# Side-chain changes in a minibinder against a bacterial SRPBCC domain-containing protein

A methionine projects from a helix of the target, a bacterial SRPBCC domain-containing protein, into a cluster of aliphatic side chains on a 79-residue minibinder. All structures and binding outcomes described here are computed predictions, not experimental observations.

Target sequence: MKKMEVEILINANQEKVWDSVVNPEKYKAWTKVFHEGSYFEGNWKQGEKILFLAISEEGKKEGMVSEIAESRYPEYISIRHLGMISDGIEDTSSDEVRKWAPSYENYTFIREGKDQTKFKMDMNIDEEYYDMFMEIWPKALKLLKEVSEK

Starting binder: NDDDDDEEAAIRRIVELMAIYARNAAGLRAQMSKFDNFSDEQIERVIELLRDYDGDIYDLLADVVRKYLEKRRRRRRRR

A model of the two together, with the target as the first chain:
Amino acid sequence: MKKMEVEILINANQEKVWDSVVNPEKYKAWTKVFHEGSYFEGNWKQGEKILFLAISEEGKKEGMVSEIAESRYPEYISIRHLGMISDGIEDTSSDEVRKWAPSYENYTFIREGKDQTKFKMDMNIDEEYYDMFMEIWPKALKLLKEVSEK
Amino acid sequence: NDDDDDEEAAIRRIVELMAIYARNAAGLRAQMSKFDNFSDEQIERVIELLRDYDGDIYDLLADVVRKYLEKRRRRRRRR
Repeated sequence: MKKMEVEILINANQEKVWDSVVNPEKYKAWTKVFHEGSYFEGNWKQGEKILFLAISEEGKKEGMVSEIAESRYPEYISIRHLGMISDGIEDTSSDEVRKWAPSYENYTFIREGKDQTKFKMDMNIDEEYYDMFMEIWPKALKLLKEVSEK
Repeated sequence: NDDDDDEEAAIRRIVELMAIYARNAAGLRAQMSKFDNFSDEQIERVIELLRDYDGDIYDLLADVVRKYLEKRRRRRRRR
């Protein structure tokens, strides 16, 4: 496992960048570089369940079963990934899931003056995926910047 | 025939799931572990399909699968 951190400077205040992350339509816009159909169900309040999803060709939900470990508006979000939903069925307790759960995806919103935010994302990832994630995540952050600055 | 159709469906299924999980290492690892049940030829087909999609993510996923396959082939040539 290897810690990955990526960041971008956004010409918008923390509250606006936060809204871009959590708003259902803006979420779709900045995450589409991963998968065109990415969306979520749930809410971003601390302690709440949230699903990070796409719909398969067979019409079934696929994705991550998660909870919001921490939500400190407008500064910090910690997503705790607990398991997977596959073929519409949630799994947070199997031996396969227990090998890796929980895992964290953390967002930090740092105030950089009046109308600027440094947005940071960190997670621990397998070394095999590090180069891929270091290539694609900055592209997602660029879309987040574009959405936030409109 | 039905066997070829089932095989092609399984290949398309894993390509789809890899894209869905591409942003989360644990989800991606779960999909990669399924390759234990795939032949080298089937994994080559997965790579081919990934490169056929539009989007940077698919080429990156294809690179990840290619590296996995090369590493697996190296291990299997050794005792």

That methionine, Met132, forms a hydrophobic patch with target Tyr129 and Ile136, which binder helices 2 and 4 cover. Binder helix 1 runs past target Glu57 and Glu62. Each trial modifies the best design so far, called the template, and is compared with it.

## Trial 1: Ala19Val/Arg29Met/Ala30Met

In helix 1, Ala19 grazes target Phe34 and His35. In helix 2, Arg29 pairs with target Asp126 and touches Tyr129, while Ala30 meets target Met84. The combination ranks about level with the template, which stays. Val19 contacts target His35, both methionines reach target Trp100, and binder Lys71 pairs with target Glu128. These gains may offset the lost salt bridge.

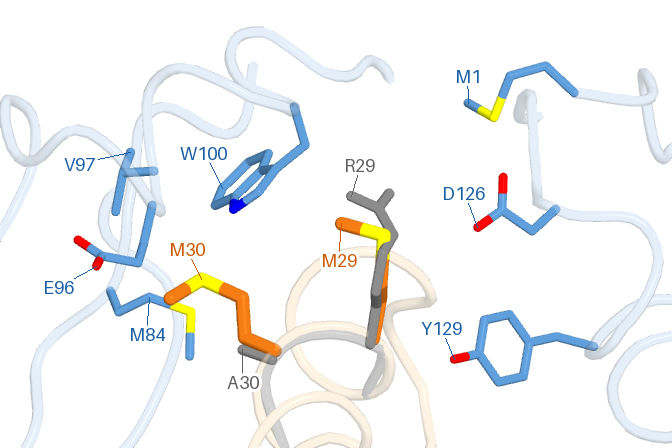
Arg29Met/Ala30Met near target Met84, Trp100 and Asp126, with old side chains gray, new ones orange and target residues blue. Throughout, dashed lines are the polar contacts of just the one model drawn; the text counts only contacts that most of the models share.

## Trial 2: Ala22Lys

Ala22, in helix 1, lies just within reach of target Met132 and Phe133. Lysine here is expected to hurt. It hydrogen-bonds to the target's Phe34 backbone and touches Met132 and Ile136, but binder Asp56 and Leu60 lose interactions. The long, charged chain may crowd helix 4.

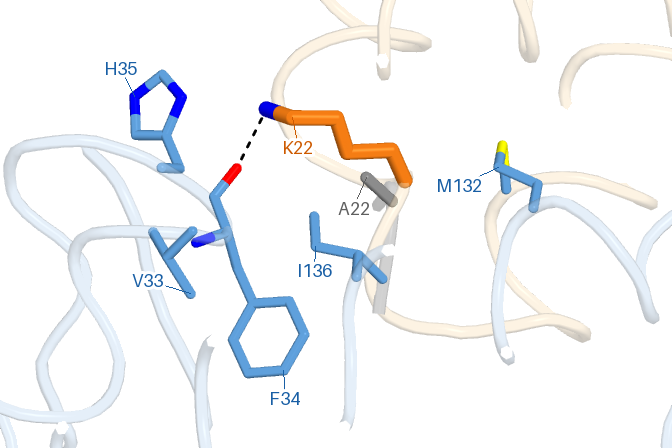
Ala22Lys beside target Phe34, Met132 and Ile136.

## Trial 3: Leu61Tyr

Leu61, in helix 4, rests against target Met132. The tyrosine variant scores far below the template. The ring still meets Met132, while binder Leu60 loses target Ile136. Excess bulk is a plausible cause, although the contacts hardly explain so large a drop.

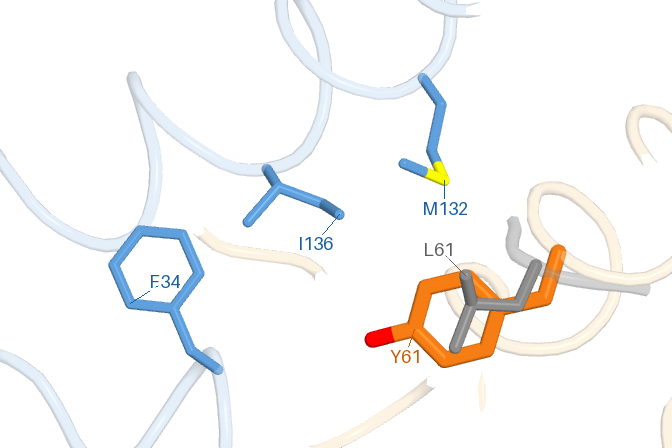
Leu61Tyr with target Phe34, Met132 and Ile136.

## Trial 4: Glu16Ile

Glu16, in helix 1, lies along target Ser56 and Glu57, hydrogen-bonding to the latter's backbone despite their like charges. With isoleucine, the design is predicted to bind much more weakly. Ile16 touches target His35 instead, which suggests that a polar anchor to the loop has been lost.

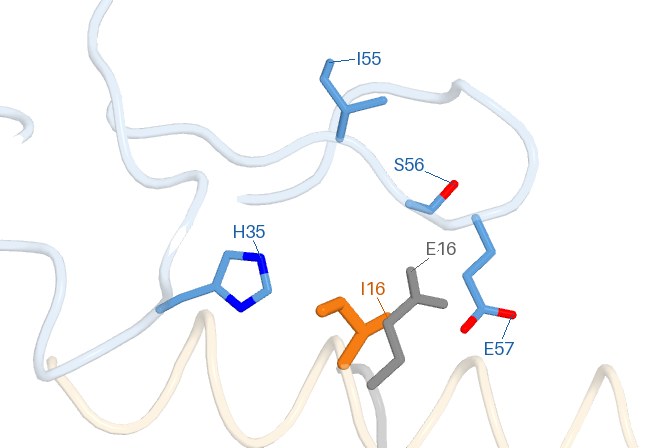
Glu16Ile near target His35, Ser56 and Glu57.

## Trial 5: Asp56Gln

Asp56, in helix 4, forms a salt bridge with target Lys139. The change is predicted to be tolerated, and the template stands. Glutamine hydrogen-bonds to target Glu135 and Lys139, apparently a fair exchange for the charge pair.

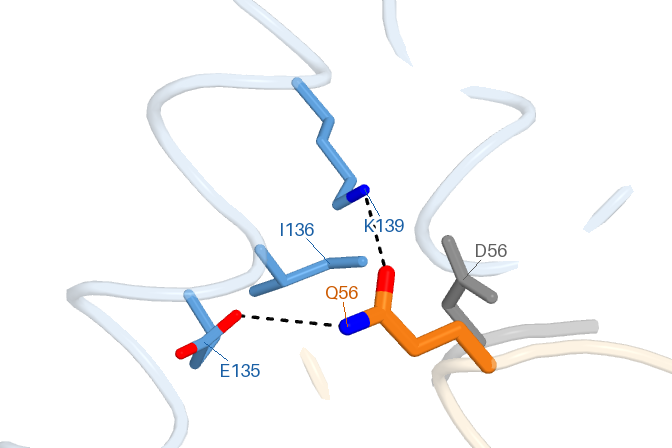
Asp56Gln alongside target Glu135 and Lys139.

## Trial 6: Asn24Glu

Asn24, in the loop between helices 1 and 2, contacts target Met64. The variant scores about the same and is not kept. Glutamate touches target His81 and hydrogen-bonds to Ser103, but repulsion from target Glu105 may cancel any benefit.

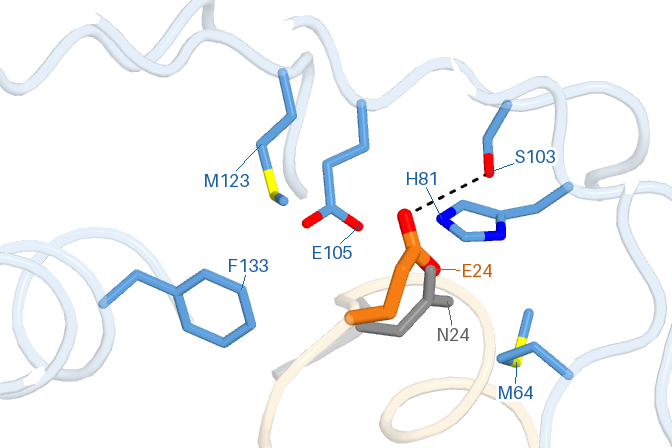
Asn24Glu among target Met64, His81, Ser103 and Glu105.

## Trial 7: Ile20Ser

Ile20, in helix 1, nestles among target His35, Ala54 and Glu62. Serine ranks worse. It retains only Glu62, and binder Tyr21 loses its hydrogen bond to the target's Gly63 backbone. A small polar group probably leaves this space underfilled.

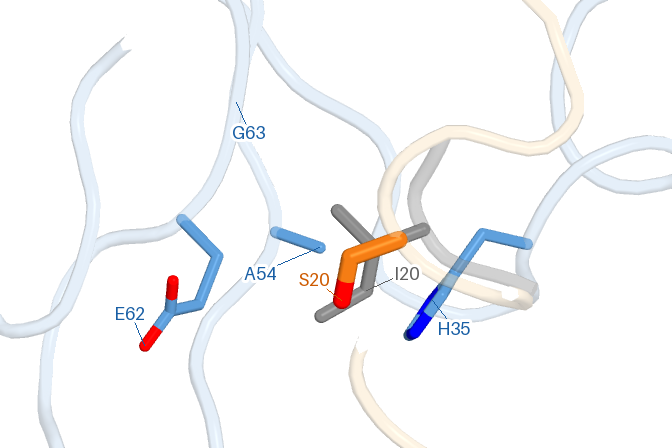
Ile20Ser with target His35, Ala54 and Glu62.

## Trial 8: Ala25Pro

Ala25 begins helix 2 and touches target Ile125. Proline is predicted to be advantageous and enters the template. Its ring additionally reaches target Met123 and Phe133, and binder Tyr21 gains a hydrogen bond to target Glu62. Proline suits the start of a helix, so it may steady the backbone while filling a hydrophobic recess.

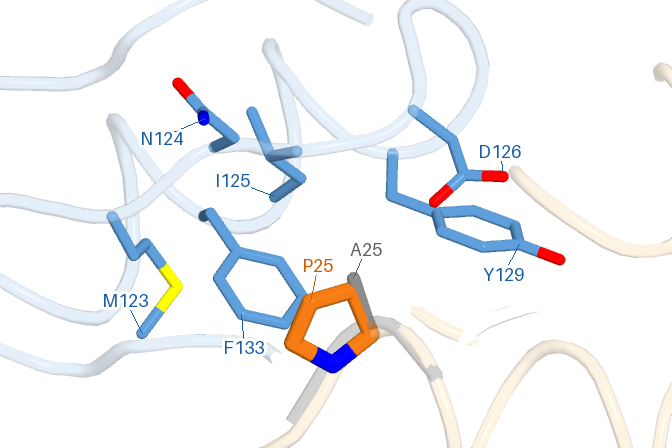
Ala25Pro beside target Met123, Ile125 and Phe133.

## Trial 9: Ala26Gly

Ala26, in helix 2, leans against target Trp100. Glycine leaves the ranking essentially unchanged and is not adopted. A backbone hydrogen bond to Trp100 may compensate for the missing methyl group, though binder Tyr21 loses its bond to target Glu62.

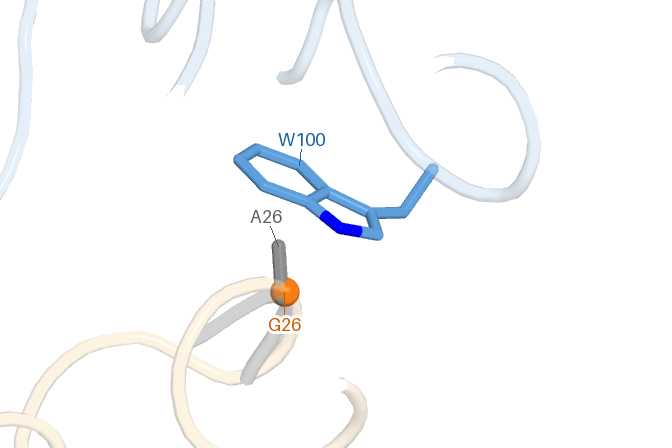
Ala26Gly next to target Trp100.

## Trial 10: Glu16Asp

Glu16 still holds the target loop at Ser56 and Glu57. Aspartate scores on a par with the template, which is retained. The shorter acid preserves the hydrogen bond to the Glu57 backbone, supporting the idea that this bond is what isoleucine lacks.

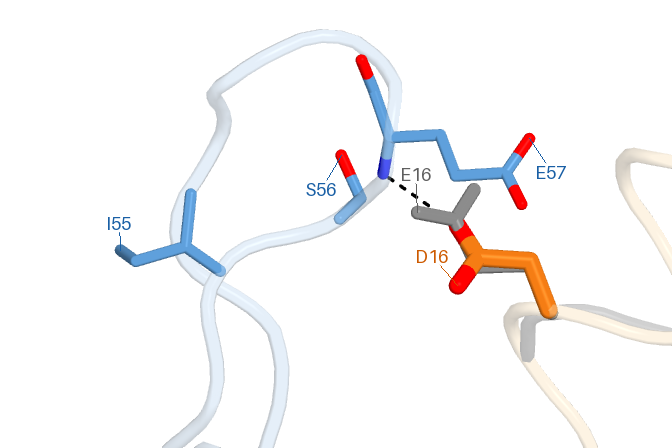
Glu16Asp alongside target Ser56 and Glu57.

## Trial 11: Leu17Phe

Leu17, in helix 1, contacts target Glu62. Phenylalanine is expected neither to help nor to hurt, so leucine stays. The ring keeps that contact, while binder Arg13 switches its salt bridge from target Glu62 to Glu58, seemingly an even trade.

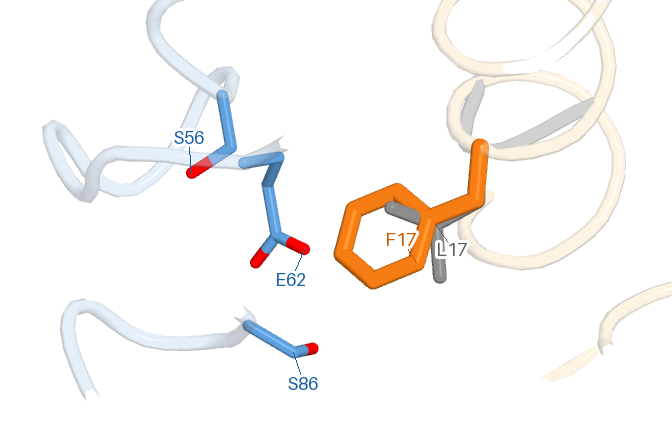
Leu17Phe near target Ser56, Glu62 and Ser86.

## Trial 12: Leu17Phe/Ala19Val/Arg29Val

Leu17 meets target Glu62, Ala19 skims target Phe34 and His35, and Arg29 pairs with target Asp126. Together the changes are predicted to be severely damaging. Phe17 keeps its partner, Val19 touches His35, and Val29 trades the salt bridge for contact with target Tyr129.

The first two changes appear in tolerated variants, as does loss of that bridge. Suspicion therefore falls on Val29, whose branched side chain suits helices poorly, but a combined effect cannot be excluded.

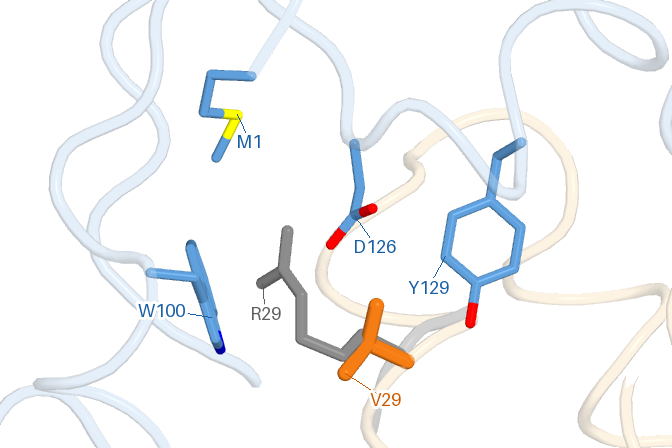
Arg29Val with target Trp100, Asp126 and Tyr129.

## Trial 13: Val64Leu

Val64, in helix 4, touches target Tyr129 and Met132. Leucine ranks about equally and is set aside. It keeps Tyr129, although both it and binder Leu60 lose Met132, suggesting some latitude in how this patch is covered.

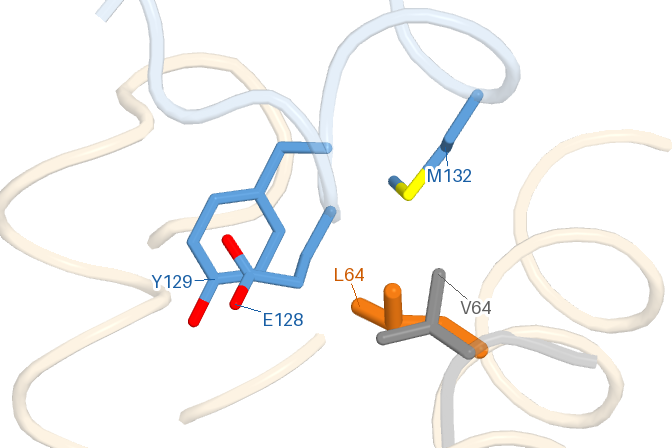
Val64Leu beside target Tyr129 and Met132.

## Trial 14: Ala30Glu/Leu60Arg/Lys67Arg

Ala30 contacts target Met84. In helix 4, Leu60 spans target Met132, Glu135 and Ile136, and Lys67 brushes target Asp131. This variant scores below the template. Arg60 adds a salt bridge to Glu135, but Glu30 scarcely reaches Met84, Arg67 has no lasting partner, and binder Leu28 loses Met132. Placing charges against hydrophobic surfaces may be the cost, though no single change can be blamed.

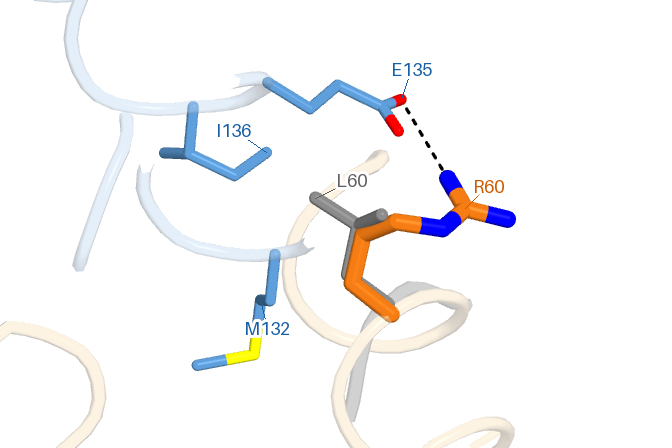
Leu60Arg near target Met132, Glu135 and Ile136.

## Trial 15: Ala19Gly/Arg23Gly/Ile43Val

Ala19 lightly touches target Phe34 and His35, while Ile43, in helix 3, makes no stable target contact. Arg23, ending helix 1, pairs with target Glu105, hydrogen-bonds to Tyr27 and Tyr107, and lies against Phe34 and Trp137. The set is predicted to be tolerated, without displacing the template. Gly23 gives up nearly all those interactions, and Gly19 gains a backbone hydrogen bond to target His35. The contacts do not explain why so little is lost in the ranking.

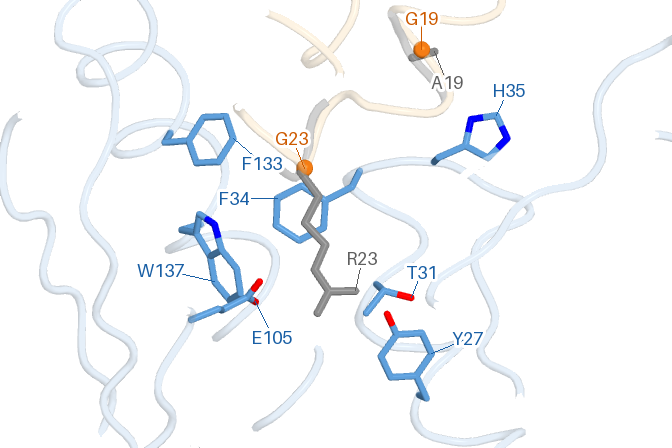
Ala19Gly/Arg23Gly among target Tyr27, Phe34, His35 and Glu105.

## Trial 16: Tyr21His/Asp56Val/Asp59Arg

Tyr21, in helix 1, hydrogen-bonds to target Glu62 and the backbones of Gly63 and Ile85, and touches Met64 and Met84. Asp56 pairs with target Lys139, while Asp59, also in helix 4, has no regular target partner. The variant is predicted to bind more tightly and becomes the template.

His21 keeps the Glu62 bond, Val56 rests against Lys139, and Arg59 forms a salt bridge with target Glu135. That bridge and reduced negative charge near Glu135 may contribute, but no change is tested alone.

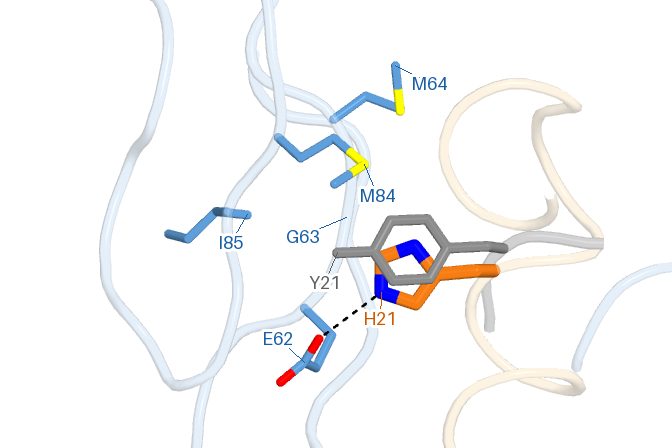
Tyr21His with target Glu62, Gly63, Met64 and Met84.

## Trial 17: Ala22Leu

Ala22 makes only glancing contact with target Phe34, Met132 and Phe133. Leucine ranks worse. It meets Met132, while binder Leu61 loses that residue and Leu60 loses target Ile136. As with lysine, a larger side chain seems to displace helix 4 contacts.

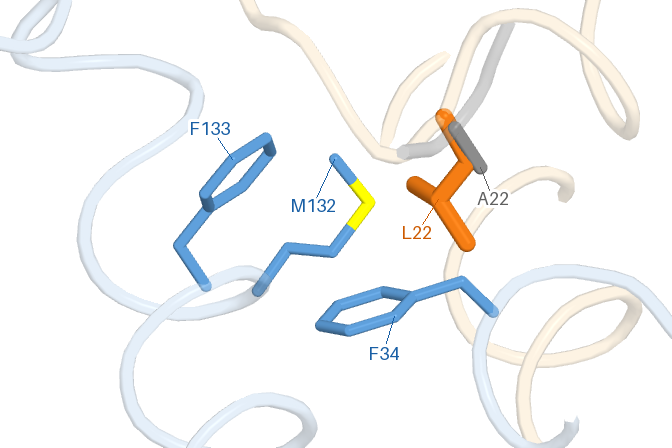
Ala22Leu beside target Phe34, Met132 and Phe133.

## The resulting design

The best design carries Tyr21His/Ala25Pro/Asp56Val/Asp59Arg, from trials 8 and 16. It ranks better than the starting binder, and its interface is predicted with confidence.

Final sequence: NDDDDDEEAAIRRIVELMAIHARNPAGLRAQMSKFDNFSDEQIERVIELLRDYDGVIYRLLADVVRKYLEKRRRRRRRR

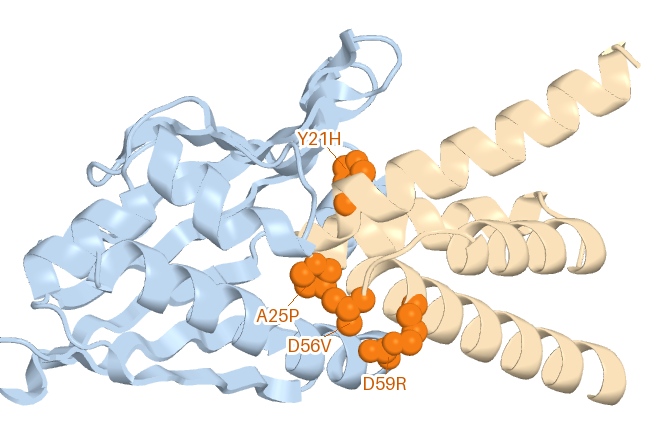
The final complex, with the target pale blue, the binder pale orange and side chains that differ from the start as orange spheres.

The predictions favor a binder that covers target Tyr129, Met132 and Ile136 with aliphatic side chains, here at positions 28, 57, 60, 61 and 64, and places proline at 25 against target Met123, Ile125 and Phe133. In helix 1, they favor an acid at 16 that can hydrogen-bond to the target backbone, a hydrophobic residue such as isoleucine at 20, and a small one at 22. Binder His21, Val56 and Arg59 are favored as a group.

Changes expected to hurt include bulk at 22, tyrosine at 61, isoleucine at 16 and serine at 20, along with the combinations Leu17Phe/Ala19Val/Arg29Val and Ala30Glu/Leu60Arg/Lys67Arg. Around target Met132 especially, the predictions favor preserving the existing fit over adding contacts that disturb it.